# A minibinder against UPF0122 protein DIU84_01775

The binder covers a long, mostly helical surface of the UPF0122 protein DIU84_01775 from Bacillota bacterium. The surface is rich in leucine, interspersed with aromatic and charged residues, and draws on both ends of the target chain. The 63-residue binder lays two helices and a short tail across it.

Target sequence: MVERRVHLALLYDFYGPLLTDRQRRFIELHYHQDWSLGEIAAAFGISRQAVHDLVRRAVAALEEYEARLGLVRRYRRQREAVDSLARCLDQSQQLLAAWQERGDPEDLRRLRLSLRRGRRLAQRLLREV

Starting binder: MSKIEKFYEAYQKFLEKAKKELEELFEELEKAEKLSGLEKAAKELEILYKILKVLFPAIFWKA

This is the structural model for those sequences.
Amino acid sequence: MVERRVHLALLYDFYGPLLTDRQRRFIELHYHQDWSLGEIAAAFGISRQAVHDLVRRAVAALEEYEARLGLVRRYRRQREAVDSLARCLDQSQQLLAAWQERGDPEDLRRLRLSLRRGRRLAQRLLREV
Amino acid sequence: MSKIEKFYEAYQKFLEKAKKELEELFEELEKAEKLSGLEKAAKELEILYKILKVLFPAIFWKA
């Protein structure tokens, strides 16, 4: 359930502009604000079945856009590399501070290796842009 | 033309802009090779953080 909610949130983040206004509103109320279908139906003066059908079609449309364009899949692949780069730079910052404080040659050696790894990750990500 | 095609074209234009920005930052990173010691490491780290700041919106693009 949590993984399905995360997947839907990503689909909505990328493809939400391709939905109708009503589809976006019902997705936001149901999945982001945790309104039941019955609560949405009451608020909009339509049947619960009509709300269910609209939400179902909206989700299906989002999945179809992903089947055609693959932007969520590309994001998930690139996100791991970006997170690795961020961790690498945070480590480099810690190593730089340690070297400035103590001057330990081992910290300088690790810093140079960490920066080289960061550069390689950034170069890989540039090629994928 | 279809909404999905126009949507994808906007995404591609955004990526082209991000790629140009990244290429400029990599040129700056190459120029940092002229520095040494602490100054080089600090400058490289600064530029790599700028690269990360461009990469983040490129993978989280929203129309």
């Amino acid at each position: 359930m949590v993984e399905r909610r995360v997947h839907l949130a990503l689909l909505y983040d990328f493809y939400g502009p391709l939905l109708t206004d009503r589809q976006r509103r019902f997705i936001e109320l149901h999945y982001h604000q945790d309104w039941s279908l019955g609560e949405i139906a009451a608020a909009f003066g339509i049947s619960r079945q009509a709300v269910h059908d609209l939400v179902r079609r909206a989700v299906a449309a989002l999945e179809e856009y992903e089947a055609r364009l693959g932007l969520v899949r590309r994001y998930r692949r690139q996100r791991e590399a970006v997170d690795s780069l961020a961790r690498c730079l945070d480590q480099s910052q810690q190593l730089l501070a340690a070297w400035q404080e103590r001057g330990d040659p081992e910290d300088l050696r690790r810093l140079r290796l960490s920066l080289r790894r960061g550069r390689r990750l950034a170069q890989r990500l540039l090629r994928e842009v | 033309m279809s909404k999905i095609e126009k949507f994808y074209e906007a995404y591609q234009k955004f990526l082209e802009k991000a790629k140009k920005e990244l290429e400029e930052l990599f040129e700056e990173l190459e120029k940092a090779e002229k520095l040494s010691g602490l100054e080089k490491a600090a400058k490289e780290l600064e530029i790599l953080y700028k690269i990360l700041k461009v990469l983040f919106p490129a993978i989280f693009w929203k129309a």

Every structure and outcome here reflects how a prediction model sees the interface, and none comes from an experiment. Each mutant is compared with the parent sequence, the best design so far, and its changes are carried forward only if it ranks better.

## The ends of the binder's second helix

L55R+A63I ranks about level with the parent sequence. Binder L55 rests on target L125, whereas the arginine finds no stable partner, and position 63 has none with either side chain. Binder F56 takes up contact with target L125, which may make up for the missing leucine.

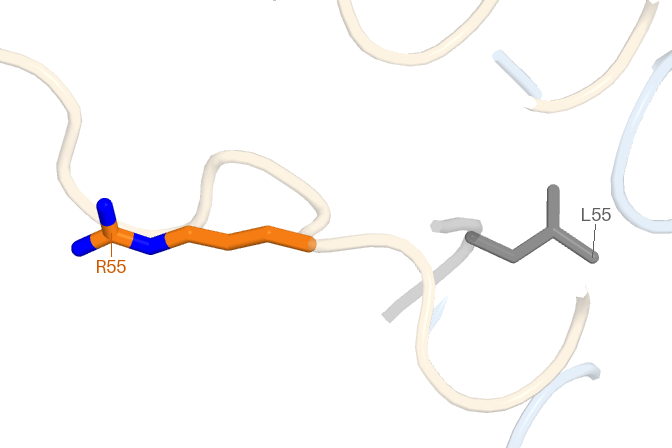
L55R with the old binder laid onto the new pose, the old side chain gray and the new one orange; target residues, blue in other close-ups, are too distant to be drawn. The close-ups each come from a single predicted structure, whose polar contacts are dashed; the text goes by what most predictions agree on, which may be fewer bonds.

L38I+P57K is predicted to strengthen binding and becomes the parent sequence. Binder residue 38 keeps target W99 and trades Q100 for L96, a more hydrophobic partner that should suit isoleucine. Position 57 has no lasting contact before or after, but removing a proline may steady the second helix, and nearby binder F60 gains target D13 and F14. Either change could be responsible.

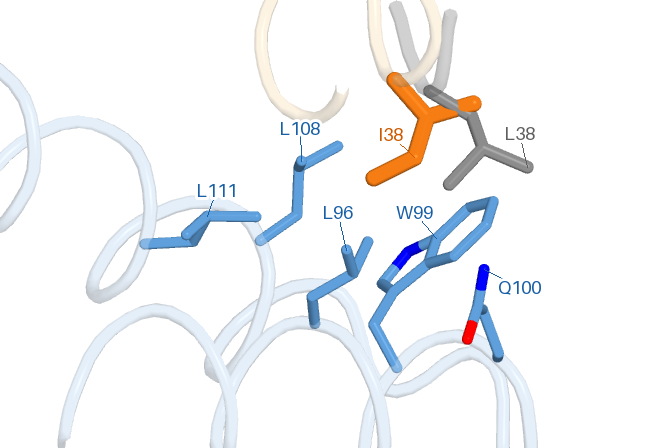
L38I beside target L96, W99, Q100, L108 and L111.

With I59M+A63K, the ranking hardly moves. Methionine keeps the isoleucine's contacts with target Y75, Q78 and V82 and also reaches R79, while the lysine only grazes target P17, where the alanine sat snugly. A longer nonpolar side chain seems to fit at 59, with no net benefit in this pairing.

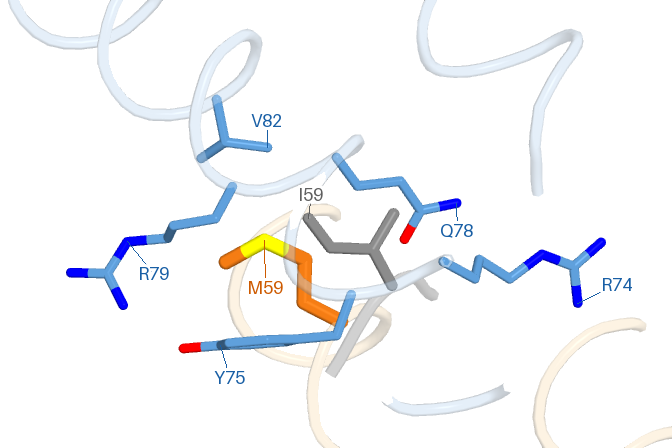
I59M among target R74, Y75, Q78, R79 and V82.

## The binder's first helix, turn and tail

L29K+G37P is neither superior nor inferior by the score. Binder residue 29 loses its contact with target R119, and the salt bridges from binder E30 and E33 to that arginine disappear too. In the turn, residue 37 goes from brushing target R112 to brushing L108. Binder L48 now meets target R119, which may offset the losses.

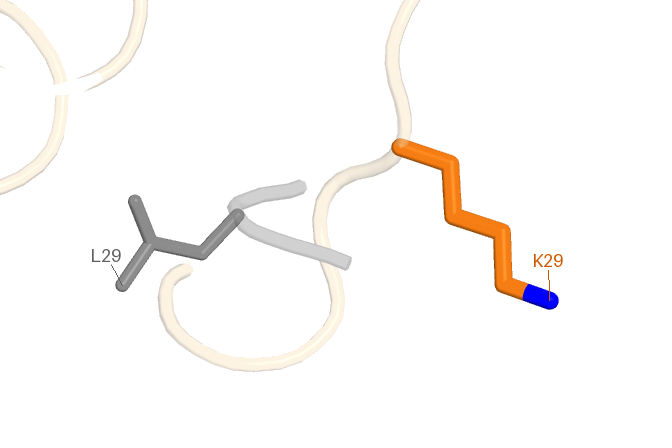
L29K with the old binder laid onto the new pose and no target residue near enough to draw.

K19V+F60L leaves predicted binding about where it was. Valine settles against target V129, which the lysine only skimmed. Leucine at 60 holds target Y75 but gives up the ring's contacts with D13 and F14, suggesting that these are dispensable or that the valine compensates.

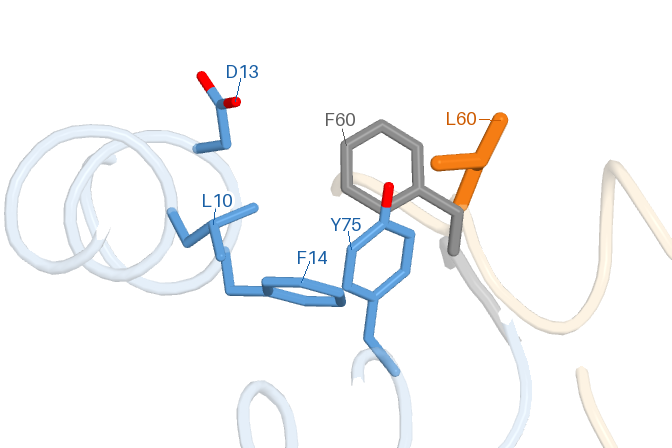
F60L with target L10, D13, F14 and Y75.

The modelled interface deteriorates with F7P+L15W. Binder F7 lies against target Y15, L18 and L69, while proline reaches only target F14 and L18. Proline also lacks the backbone NH that a helix uses for hydrogen bonding, so it is a plausible cause. However, the bulky tryptophan arrives with it, pressing on target Q78 and V129 where leucine made only glancing contact, and binder Y8 and Y11 shift partners.

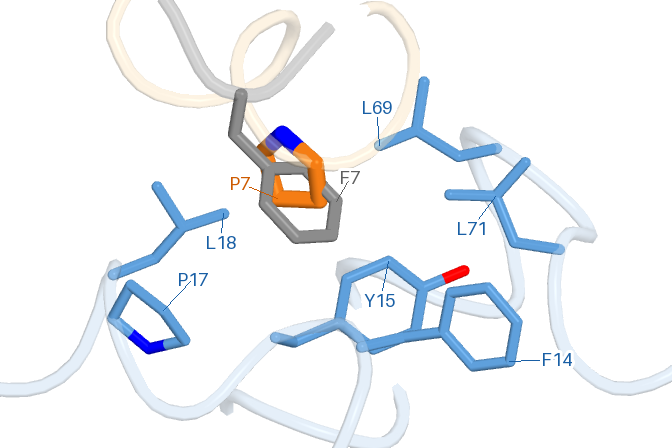
F7P against target F14, Y15, P17, L18, L69 and L71.

F14H+W61F ranks better, and both changes enter the parent sequence. Binder position 14 has no steady contact as either residue. At 61, tryptophan only skims target F14 and L71, whereas phenylalanine sits against target F14, perhaps because the smaller ring fits more easily. Binder F7 also gains target F14, and binder F56 and I59 gain target R79. Closer aromatic packing is a reasonable explanation, though an indirect effect of the histidine cannot be excluded.

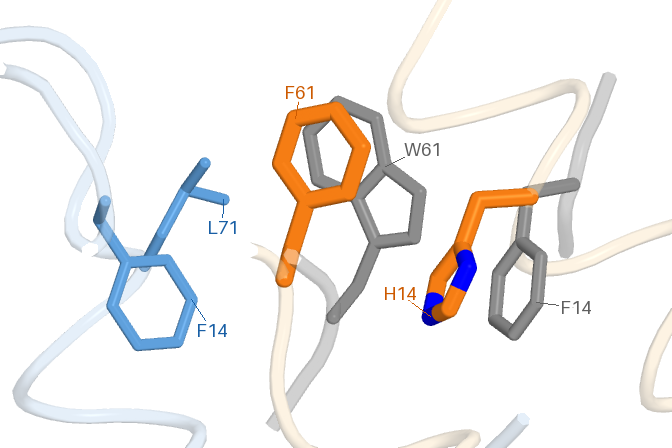
The binder changes W61F and F14H, with target F14 and L71.

I59V+F60H is predicted to weaken binding. The shorter valine retains target Y75 and Q78 but loses R79 and V82. Histidine stays on target Y75 and hydrogen-bonds to it, yet lets go of D13 and F14. Binder F56 also leaves target V82, and binder K62 loses its salt bridge to target D13. Since I59M and F60L were each tolerated, the likely trouble is reduced reach at 59, added polarity at 60, or both.

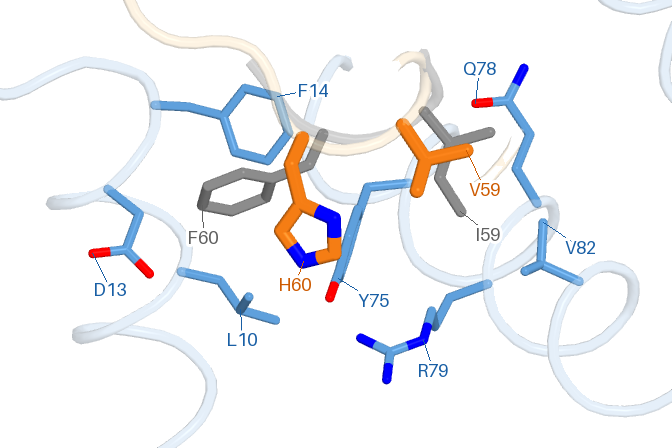
I59V and F60H with target D13, F14, Y75, Q78, R79 and V82.

I4L+I51A makes no appreciable difference to the ranking. Leucine at 4 keeps target Y65 and drops L69, while alanine at 51 gives up a marginal contact with target A122. Neither lost contact appears essential.

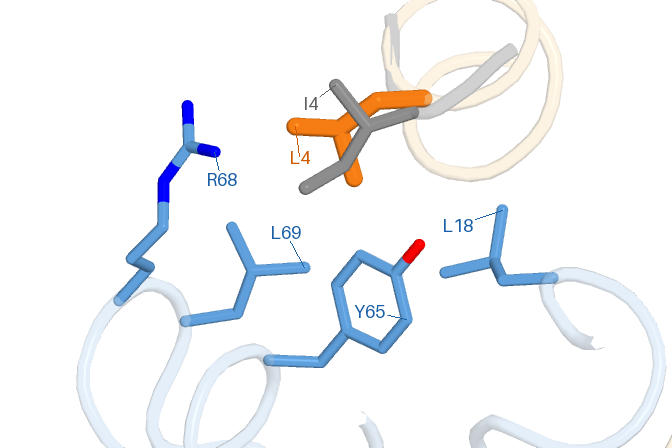
I4L near target L18, Y65, R68 and L69.

## Along the target's C-terminal helices

L29M+G37K is inferior by the score. Methionine leans on target R119 just as leucine does. Lysine, replacing a glycine with no stable contact, comes up against target R112, and binder I38 loses target L96. Farther away, binder K3 gains a hydrogen bond to the backbone of target L19 but approaches the positive R24. Repulsion between like charges may contribute at both sites. Losing the glycine is a weaker explanation, because proline was tolerated there.

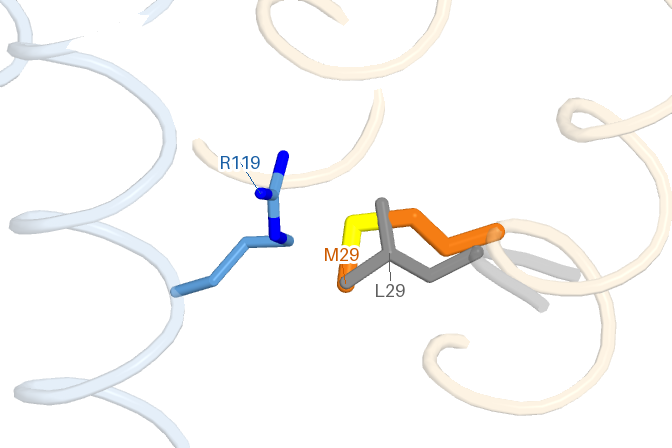
L29M next to target R119.

Y49Q+L52K ties roughly with the parent sequence. Glutamine stays on target L89 but lacks the tyrosine's hydrogen bonds to the backbone of L89 and D90 and to the D90 side chain. Lysine preserves the leucine's contacts with target L85, A86 and L89, presumably through the hydrocarbon part of its side chain.

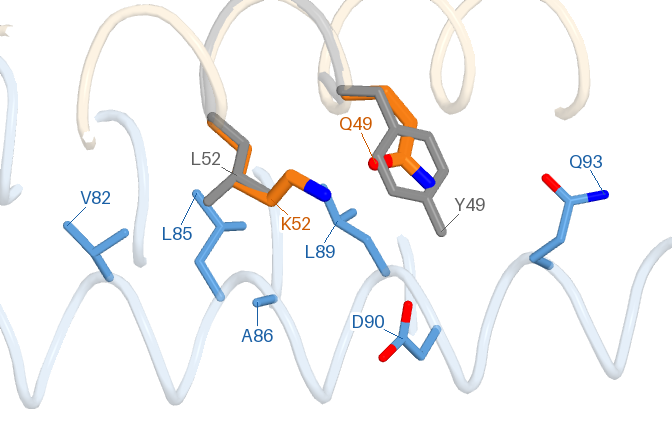
L52K and Y49Q along target V82, L85, A86, L89, D90 and Q93.

Predicted binding holds steady with I38V+L52M. Valine keeps target W99 and exchanges L96 for L108, and methionine covers target L85, A86 and L89 as leucine does. Both swaps maintain nonpolar packing, which probably explains the even result.

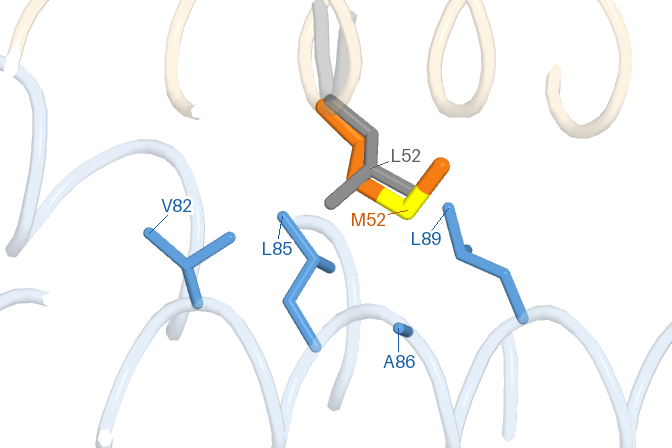
L52M facing target V82, L85, A86 and L89.

A41V+Y49Q ranks much like the parent sequence. Valine adds target L115 to the alanine's contact with L111. Glutamine this time hydrogen-bonds to target Q93, in place of the tyrosine's interactions with L89 and D90. Both mutants carrying Y49Q hold their rank, so the tyrosine's hydrogen bonds appear replaceable.

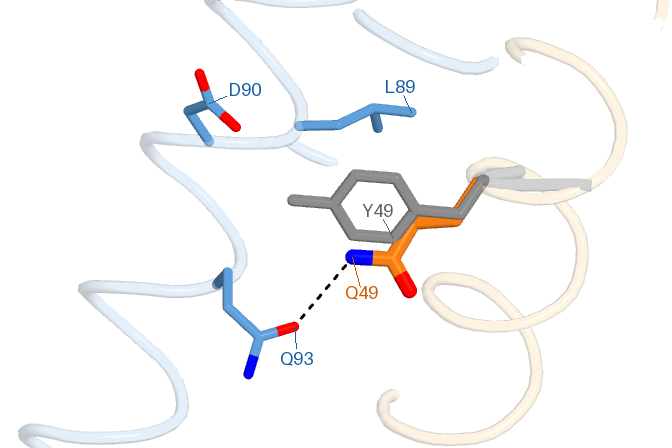
Y49Q with target L89, D90 and Q93.

For E23K+A41V, the modelled interface is no better or worse. Binder position 23 has no steady partner with either charge, and valine again touches target L111 and L115. Binder K19 gains packing and a hydrogen bond to the backbone at target V129, without evident benefit.

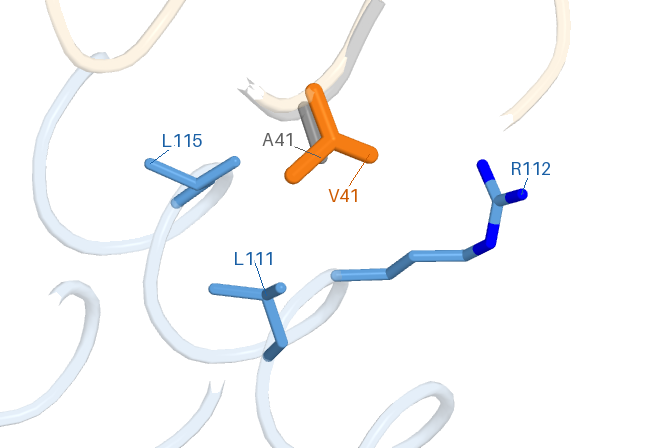
A41V beside target L111, R112 and L115.

E23V+A41M is on a par with the parent sequence by the score. Binder residue 23 still has no lasting contact, while methionine extends beyond target L111 to L108, R112 and L115. There seems to be room at 41, but filling it brings no gain in any of these pairings.

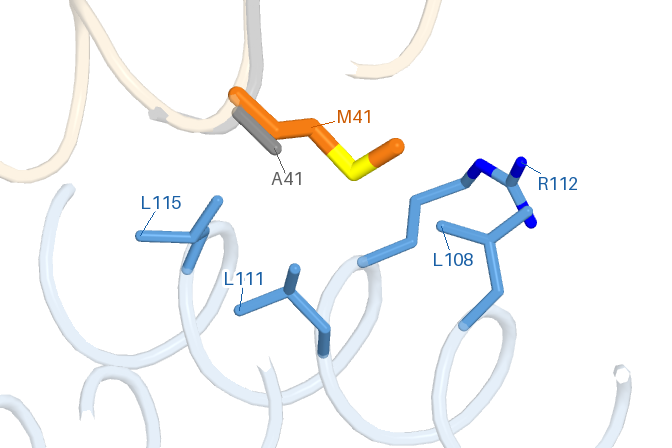
A41M among target L108, L111, R112 and L115.

## The contact faces of both binder helices

Y11D+L22V ranks worse. Aspartate still touches target L71 and adds a salt bridge to R74, and valine keeps the leucine's partner, target L126. Elsewhere, despite some new contacts, binder F7 loses target F14 and binder F56 loses target R79. Both new residues are smaller and less inclined to form helices, so the first helix may sit less well, though their effects cannot be separated.

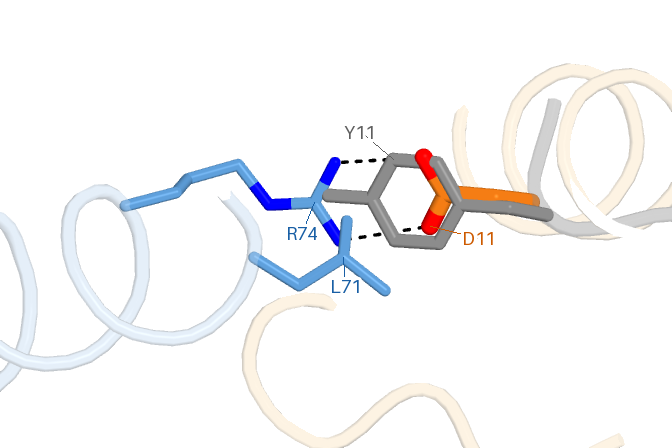
Y11D with target L71 and R74.

K3E+L55D is predicted to weaken binding greatly. Binder K3 hydrogen-bonds to the backbone of target P17 and lies along L18, whereas glutamate cannot donate that bond and scarcely reaches L18. Aspartate at 55 loses target L125, and binder F56 and I59 lose target R79 and Q78, respectively. L55R gave up the same leucine contact with no drop in rank, so that loss alone is an unlikely cause. The cost may come from a short, helix-disfavoring acid beside a nonpolar patch, from the charge reversal at 3, or from both.

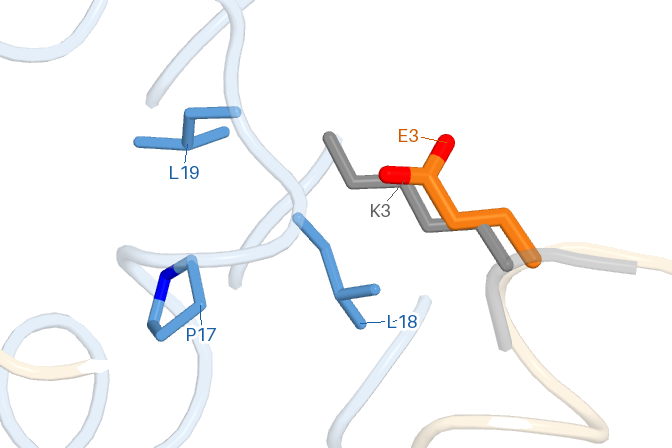
K3E near target P17, L18 and L19.

With L45Y+L48Y, the modelled interface deteriorates. Tyrosine at 45 keeps target L89, S92 and Q93 but loses L115, while tyrosine at 48 spreads from target L89 to L115 and R119. Target R119 loses its contact with binder L29 and its salt bridge with binder E44, and binder Y49 no longer hydrogen-bonds to the backbone of target L89. Similar losses were tolerated in other mutants, so crowding by the larger rings may matter more.

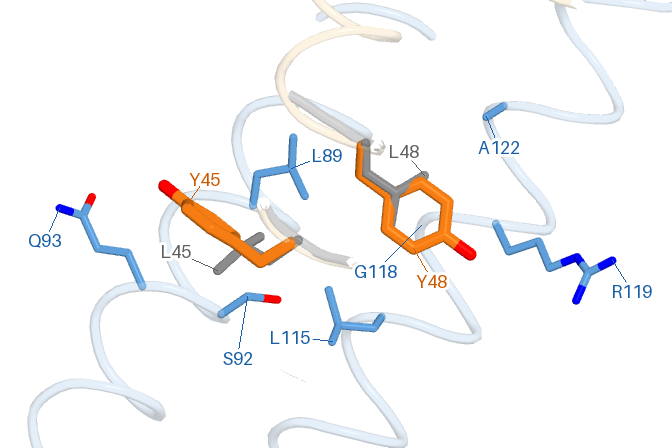
L45Y and L48Y among target L89, S92, Q93, L115 and R119.

## The whole interface

The best design carries F14H+L38I+P57K+W61F. It ranks far better than the starting binder, and its interface is predicted with confidence.

Final binder: MSKIEKFYEAYQKHLEKAKKELEELFEELEKAEKLSGIEKAAKELEILYKILKVLFKAIFFKA

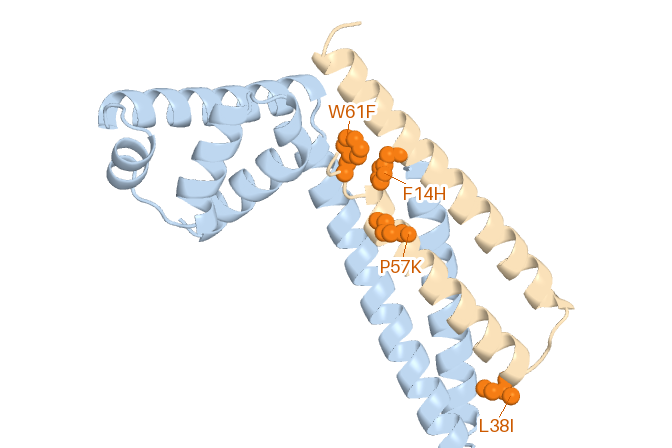
The final complex, with the target pale blue, the binder pale orange and the side chains that differ from the start as orange spheres.

The predictions favor a long hydrophobic face on well-formed helices. On the binder's first helix, aromatic F7 and Y11 cover the patch around target L18, L69 and L71, with binder K3 bonding to the backbone at its edge, while binder L22 and F26 meet target L126. On the second helix, they favor an aliphatic residue at 38 against target W99, leucines at 45 and 48 against target L89, and isoleucine or methionine at 59 to span target Y75 to V82. In the tail, they favor nonpolar residues at 60 and 61 against target Y75 and F14. The preferences for I38 with K57, and for F61 with H14, are known only as pairs.

Binder positions 41, 49 and 52 accept varied side chains, and extra contacts alone do not ensure a better rank. The changes to avoid, also judged in pairs, are proline at 7 with tryptophan at 15, acids at 3 and 55, smaller residues at 11 and 22, tyrosines at 45 and 48, a shorter residue at 59 with a polar one at 60, and methionine at 29 with a lysine at 37 beside target R112.